# Redesigning a minibinder against a SnoaL-like protein

The target was a SnoaL-like domain-containing protein from Micromonas, possibly a single domain of a larger chain. Its site comprised a helical face bearing tyrosines and charged side chains, together with a nearby strand whose backbone offered hydrogen bonds.

Target sequence: MRACRLPKLGGRASSAPFTSPSVARRAPKFVVTRAVSEKVPAAESTSMEDYIRYTDAIRTVRLFVQRQNELDADGCATMLVDDAEAYGAVGRENVRNALRDWFEQHPGLRYECHDFEVTVHPASADDDDDDDGEIVSVRFRFERRCDDRERWGGGRETVWLDRSCRRVRRVEVEARPKSDEEGRRVPPG

Starting binder sequence: PPSSPEWKKLKKLAVEVYKRLSEEIGLDKKEAEKIAIQIMKKVFGVKDEELIEEIKEELKKLL

Here is the predicted structure of the unmutated complex.
């Protein structure tokens, strides 16, 4: 009988999927989206739509982090698209299982997140087929701690959202090694 | 110019953005200030450094 449904990472354990940068599926070359904002004070429907999208993106990402701080893998999964890619897993169910395993290994885990930055990425023009429209990402810095350990790791995370900014498509994590007495590598997650 | 109707509108908008971030979305006040400035620059096209400073001053009154 082979491990037939959830290939945990073979070596896994301490190297959480949390640190893997995913392949950028659409890594459009983009200039900062200031082009959307060239007209001042044209608070017409376009700027207001972008403003709402911007704040919705932040709201979604904060809720996603809040559910991780509640160690609620099921609640996180409800915020994923079906084929989400995050934490070394592909697919909503696989991501849920990766998060559940991570939370179980680290009881009392909490993230402190700050320096949120939203980027709107223009639709790819190569493909005249921009049914998806613009793509939004939110990047932030985070620090991790457990009940008995203050600040044992950190890094940056980028969350890529769907068109509605209500669901998560992809998460990329750049964990920063925490300096400690033995130069220990960044813990997973 | 500080008395310009355009600048007044933009300062009011920044306050409304900050309030949505802090009150509706629940960001802490310092983070809401940072992101409101970010939105004014990236979404509403504020580039004038003097206006940005005036917006920061307006938002500080709310912290």
């Amino acid at each position: 009988m082979r491990a037939c449904r959830l290939p945990k990472l073979g070596g896994r354990a301490s190297s959480a999927p949390f640190t893997s940068p995913s392949v950028a599926r659409r890594a459009p070359k983009f200039v900062v989206t200031r082009a959307v904002s060239e007209k001042v004070p044209a608070a017409e429907s376009t700027s207001m739509e972008d403003y709402i999208r911007y704040t919705d993106a932040i709201r979604t990402v904060r809720l996603f982090v809040q559910r991780q701080n509640e160690l609620d893998a099921d609640g996180c999964a409800t915020m994923l698209v079906d084929d989400a890619e995050a934490y070394g897993a592909v697919g909503r169910e696989n991501v849920r299982n990766a998060l559940r395993d991570w939370f179980e290994q680290h009881p009392g885990l909490r993230y402190e997140c700050h320096d949120f930055e939203v980027t709107v990425h223009p639709a790819s023009a190569d493909d005249d087929d921009d049914d998806d429209g613009e793509i939004v990402s939110v990047r932030f810095r985070f620090e991790r701690r457990c009940d008995d350990r203050e600040r044992w790791g950190g890094g940056r995370e980028t969350v890529w959202l769907d068109r509605s900014c209500r669901r998560v498509r992809r998460v990329e994590v750049e964990a920063r090694p925490k300096s400690d007495e033995e130069g220990r590598r960044v813990p997973p997650g | 110019p500080p008395s310009s109707p355009e600048w007044k509108k933009l300062k009011k908008l920044a306050v409304e953005v900050y309030k949505r971030l802090s009150e509706e979305i629940g960001l802490d006040k310092k983070e809401a200030e940072k992101i409101a400035i970010q939105i004014m620059k990236k979404v509403f096209g504020v580039k004038d450094e003097e206006l940005i400073e005036e917006i920061k001053e307006e938002l500080k009154k709310l912290l």

The 63-residue binder met this site with two helices and the loop between them. All structures and outcomes described here were computed, and none was measured. Each round made changes to the template, the best design up to that point, and was judged against it.

## Round 1: V17T

V17T, in the binder's first helix, was predicted to strengthen binding and became the template. Threonine, similar to valine in shape but carrying a hydroxyl, still lay against target Y51. The pose shifted, and binder R20 exchanged its hydrogen bond to target T55 and salt bridge with target D56 for contact with that tyrosine. These contacts did not clearly explain the gain.

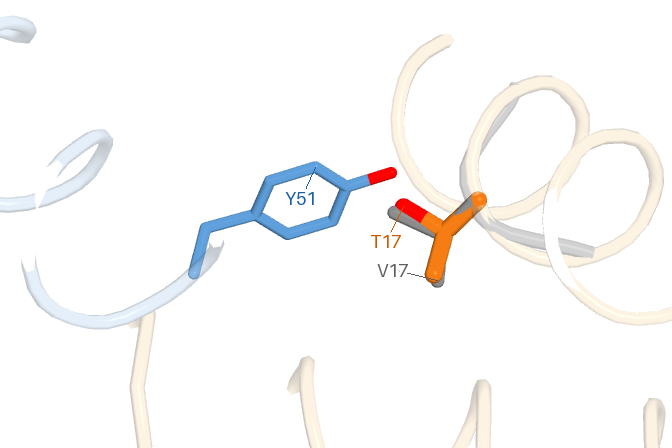
V17T beside target Y51, with the old binder laid onto the new pose, the old side chain gray, the new one orange and target residues blue. Here and below, any dashes link polar atoms that lie close in one sampled model; only those that persist from model to model count as bonds in the text.

## Round 2: L27M

Predicted affinity fell sharply with L27M, in the binder's loop, and the change was discarded. Methionine touched target I58 and R62, as leucine had. In a shifted pose, binder R20 regained its polar links, but binder I25 lost a backbone hydrogen bond to target R62 and binder I39 left target Y51. Branched leucine may have seated the loop better than flexible methionine.

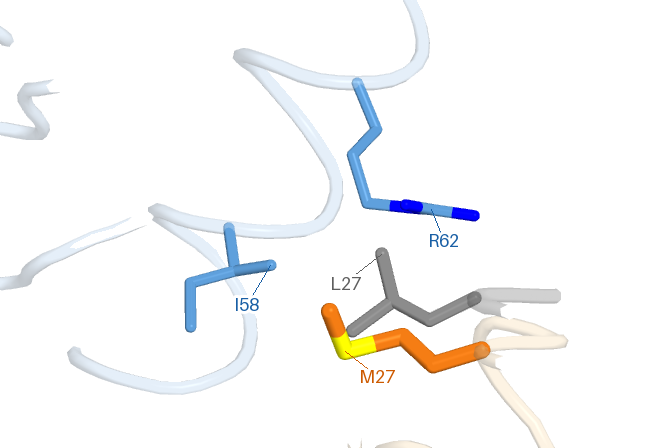
L27M with target I58 and R62.

## Round 3: E6R, L13I and V43N

Together, E6R, L13I and V43N raised predicted affinity, giving a new template. Binder position 6 made no lasting target contact before or after. In the first helix, I13 reached target M48 and Y51, which leucine had not.

In the second helix, valine 43 had rested against target S47, D50, Y51 and Y54. Asparagine kept only Y54 of these, but touched target V120 and hydrogen-bonded to its backbone, a natural role for an amide at a strand edge. As the pose moved, binder R20 formed hydrogen bonds to target T55 and the I52 backbone. No single change could be credited.

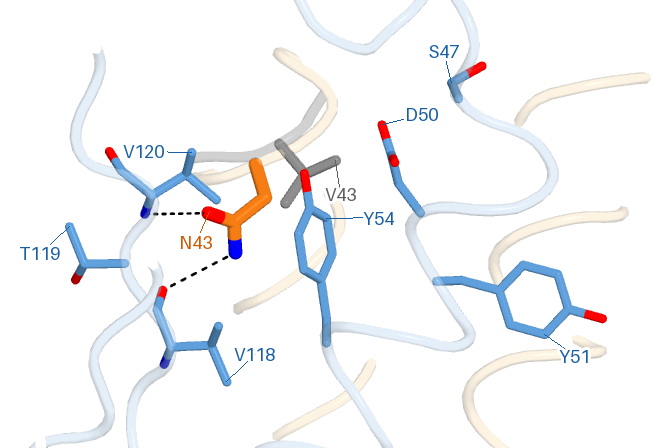
V43N among target S47, D50, Y51, Y54 and V118 to V120.

## Round 4: N43K

N43K was predicted to weaken binding greatly, so asparagine stayed. Lysine formed a salt bridge with target E134 and a hydrogen bond to target Y54, but gave up the bond to the target V120 backbone. Neighbouring binder K42 also lost its salt bridge with target E117. The new charge pair apparently could not replace these links to the strand.

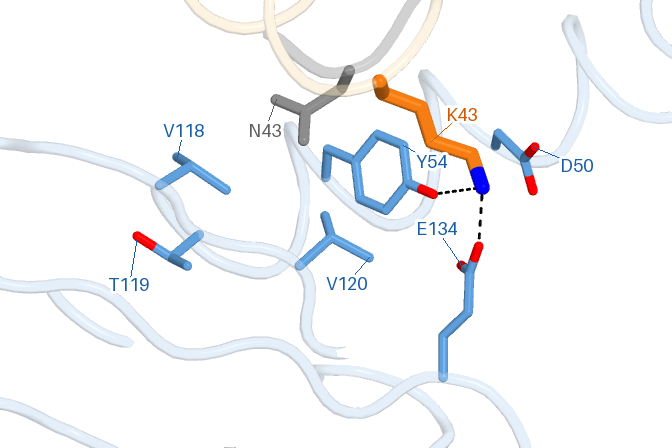
N43K with target D50, Y54, V118 to V120 and E134.

## Round 5: I13L, K34R and N43V

The combination of I13L, K34R and N43V brought a large fall in predicted affinity and was rejected. L13 lost hold of target M48 and Y51, while V43 abandoned the strand for its earlier contacts on the target helix. Binder R34 only grazed target D115, with which lysine had formed a salt bridge. The result fitted a benefit from I13 or N43, although K34R confounded the comparison.

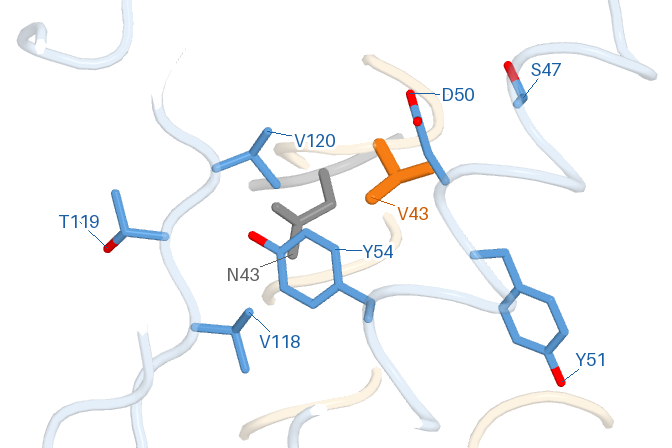
N43V with target S47, D50, Y51, Y54 and V118 to V120.

## Round 6: L21F

With L21F, predicted binding weakened severely, and the template was retained. Leucine in the first helix had fitted against target T55 and I58, whereas the phenylalanine variant could not be placed reliably. A rigid aromatic ring was probably too bulky for this spot.

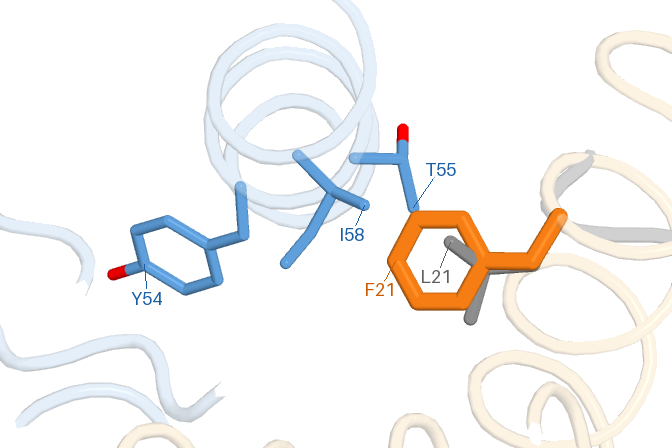
L21F near target Y54, T55 and I58, with the variant laid onto the earlier pose.

## Round 7: T17W, K42Q and F44W

Predicted affinity dropped steeply when T17W, K42Q and F44W were combined, and none was kept. No dependable binding arrangement emerged. In the template, T17 only brushed target Y51 and T55, K42 paired with target E117 and hydrogen-bonded to target T119, and F44 lay against target S47, D50, Y51 and Y54. Crowding by either tryptophan, or loss of the lysine's charge, could have been responsible.

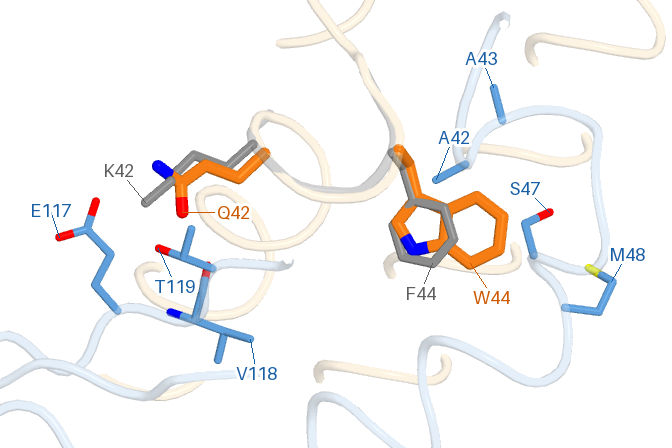
F44W and K42Q near target A42, A43, S47, M48 and E117 to T119, with the variant laid onto the earlier pose.

## Round 8: L10G

L10G was predicted to weaken binding and was set aside. Neither residue made persistent contact with the target, although binder K42 lost its salt bridge with target E117 and came to touch target T119. Glycine favors helices poorly, so it may have loosened the binder's first helix and acted indirectly.

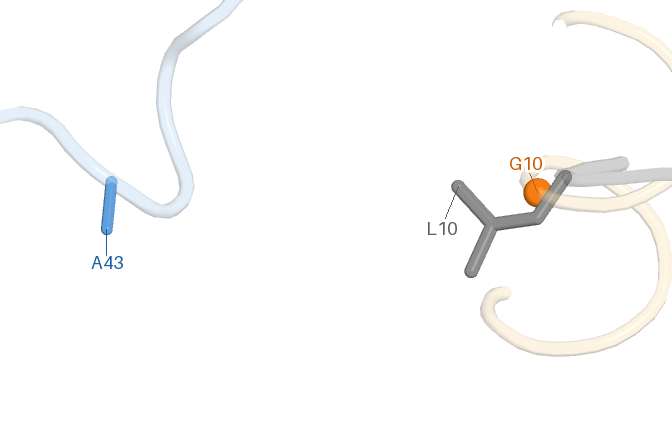
L10G with target A43.

## Round 9: E16A, K34R and N43I

E16A, K34R and N43I left predicted affinity essentially unchanged, and the template stood. Alanine preserved glutamate's contact with target Y51, but the pose shifted. Binder position 34 traded its salt bridge with target D115 for a hydrogen bond to the target F30 backbone. I43 lost asparagine's bond to the target V120 backbone, while touching target V32, R34, Y54 and V120 and bonding to that arginine through its own backbone. New contacts may have balanced those lost.

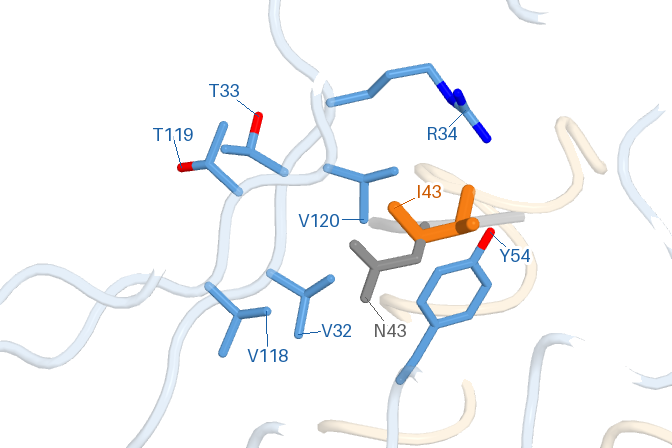
N43I with target V32 to R34, Y54 and V118 to V120.

## Round 10: R20G

R20G sharply lowered predicted affinity and was not adopted. Arginine had lain along target Y51, I52 and T55, hydrogen-bonded to T55 and the I52 backbone, and formed a salt bridge with target D56, despite the nearby positive charge of target R59. With glycine, the binder's placement became uncertain. Removing this network, and perhaps destabilizing the helix, was the likely cause.

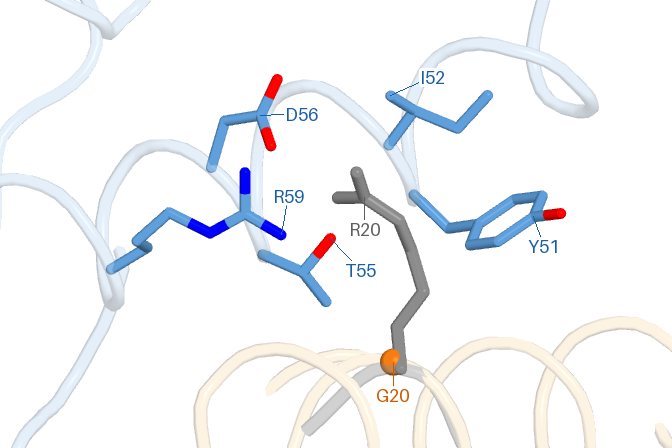
R20G with target Y51, I52, T55, D56 and R59, the variant laid onto the earlier pose.

## Round 11: I13V, L27R and F44Y

A variant carrying I13V, L27R and F44Y was predicted to bind far more weakly and was dropped. It yielded no trustworthy pose, so the causes remained conjectural. Valine shortened the binder side chain that had reached target M48 and Y51. Arginine put a positive charge where leucine had touched target R62, and tyrosine added a hydroxyl to a ring already close against the target helix.

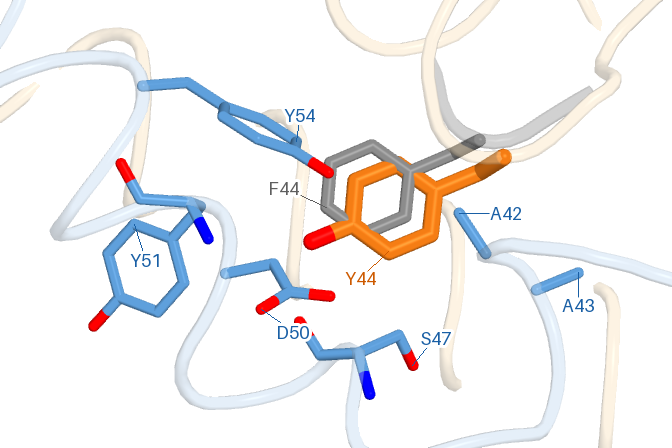
F44Y near target A42, A43, S47, D50, Y51 and Y54, with the variant laid onto the earlier pose.

## Round 12: I25D, K34Y and F44I

I25D, K34Y and F44I also produced a steep decline in predicted affinity, leaving the template in place. The complex could not be modelled with confidence. Aspartate replaced a hydrophobic contact with target T55 and R59, tyrosine removed the charge that had paired with target D115, and isoleucine took away the ring beside target Y51 and Y54. Their separate costs were unknown.

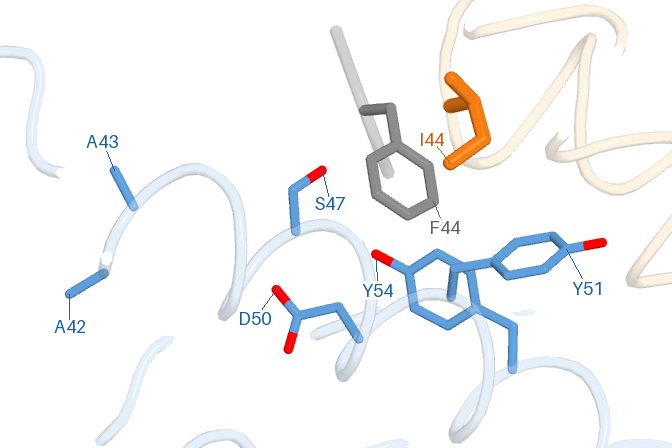
F44I with target A42, A43, S47, D50, Y51 and Y54.

## Round 13: E16A

On its own, E16A was predicted to strengthen binding, and it entered the template. Alanine still touched target Y51. Across the interface, binder Q38 switched its backbone partner from target V118 to F116, and binder K42 gained a hydrogen bond to the V118 backbone. Alanine may have helped by favoring the helix and removing a charge beside the tyrosine. The result suggested that K34R and N43I had together cancelled this benefit in round 9.

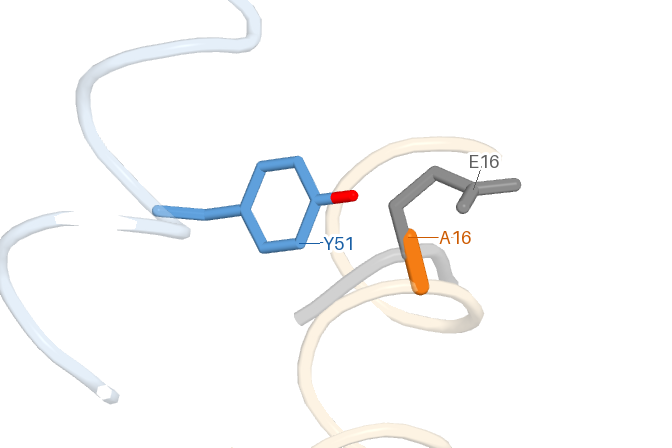
E16A beside target Y51.

## Round 14: L21I

Predicted affinity fell with L21I, so leucine was kept. Isoleucine touched the same target residues, T55 and I58, but the strand contacts rearranged: binder Q38 returned from target F116 to V118, and binder K42 lost its bond to the V118 backbone. Taken with L21F, this suggested that the position depended on leucine's shape as well as its hydrophobicity.

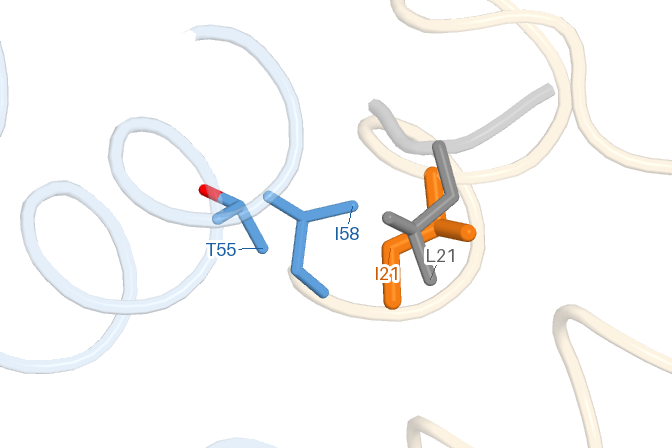
L21I with target T55 and I58.

## Round 15: N43R

N43R was predicted to weaken binding markedly and was rejected. In this template, asparagine touched target Y54 and hydrogen-bonded to the target V118 backbone. Arginine lost that bond, despite gaining salt bridges with target D50 and E134 and a hydrogen bond to Y54. The pose shifted, separating binder I13 from target Y51 and binder I35 from target F116. As with lysine, a long cationic side chain seemed to gain charge partners at the expense of existing contacts.

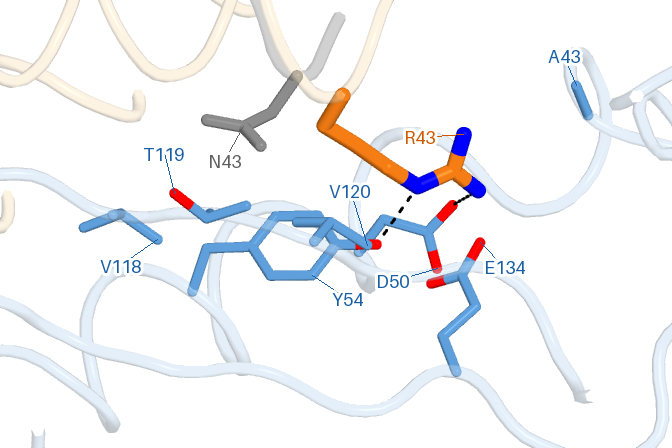
N43R with target A43, D50, Y54, V118 to V120 and E134.

## Round 16: R6T

R6T made no appreciable difference to predicted affinity and was not carried forward. Neither side chain engaged the target consistently, although binder E31 gained a hydrogen bond to the target D115 backbone. This suggested that arginine itself had contributed little in round 3.

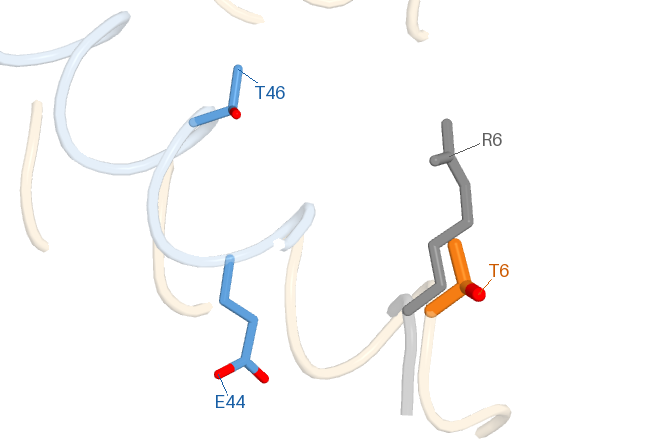
R6T with target E44 and T46.

## The final design

The best design came from round 13 and carried E6R, L13I, E16A, V17T and V43N. Its interface was modelled with confidence, and it was predicted to bind far more strongly than the starting binder.

Final sequence: PPSSPRWKKLKKIAVATYKRLSEEIGLDKKEAEKIAIQIMKKNFGVKDEELIEEIKEELKKLL

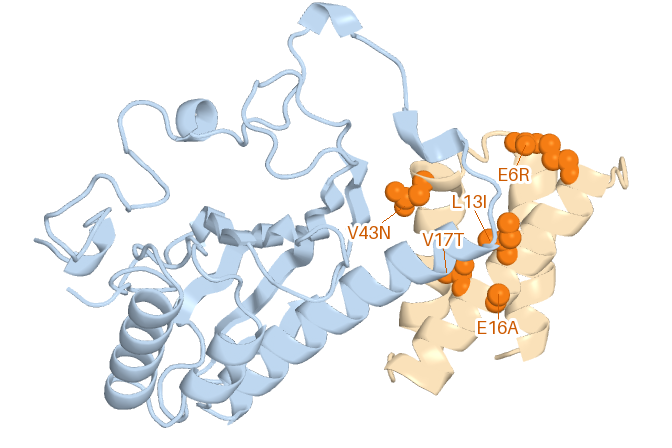
The final complex, with the target pale blue, the binder pale orange and side chains that differ from the start shown as orange spheres.

## What the predictions favored

Against the target helix, the predictions favored arginine at binder position 20, reaching target T55 and D56, and leucine at 21 and 27. Small residues suited binder positions 16 and 17, near target Y51. Binder I13, I25 and F44 supplied hydrophobic contacts, although they were varied only in combinations.

Along the target strand and adjoining loop, the favored design placed binder K34 and K42 opposite target D115 and E117, with the amides of binder Q38 and N43 bonding to exposed backbone. Isoleucine at 43 was tolerated in one combination with a shifted pose.

The predictions disfavored lysine or arginine at binder position 43 despite their new salt bridges, phenylalanine or isoleucine at 21, methionine at 27, and glycine at 10 or 20 in the first helix.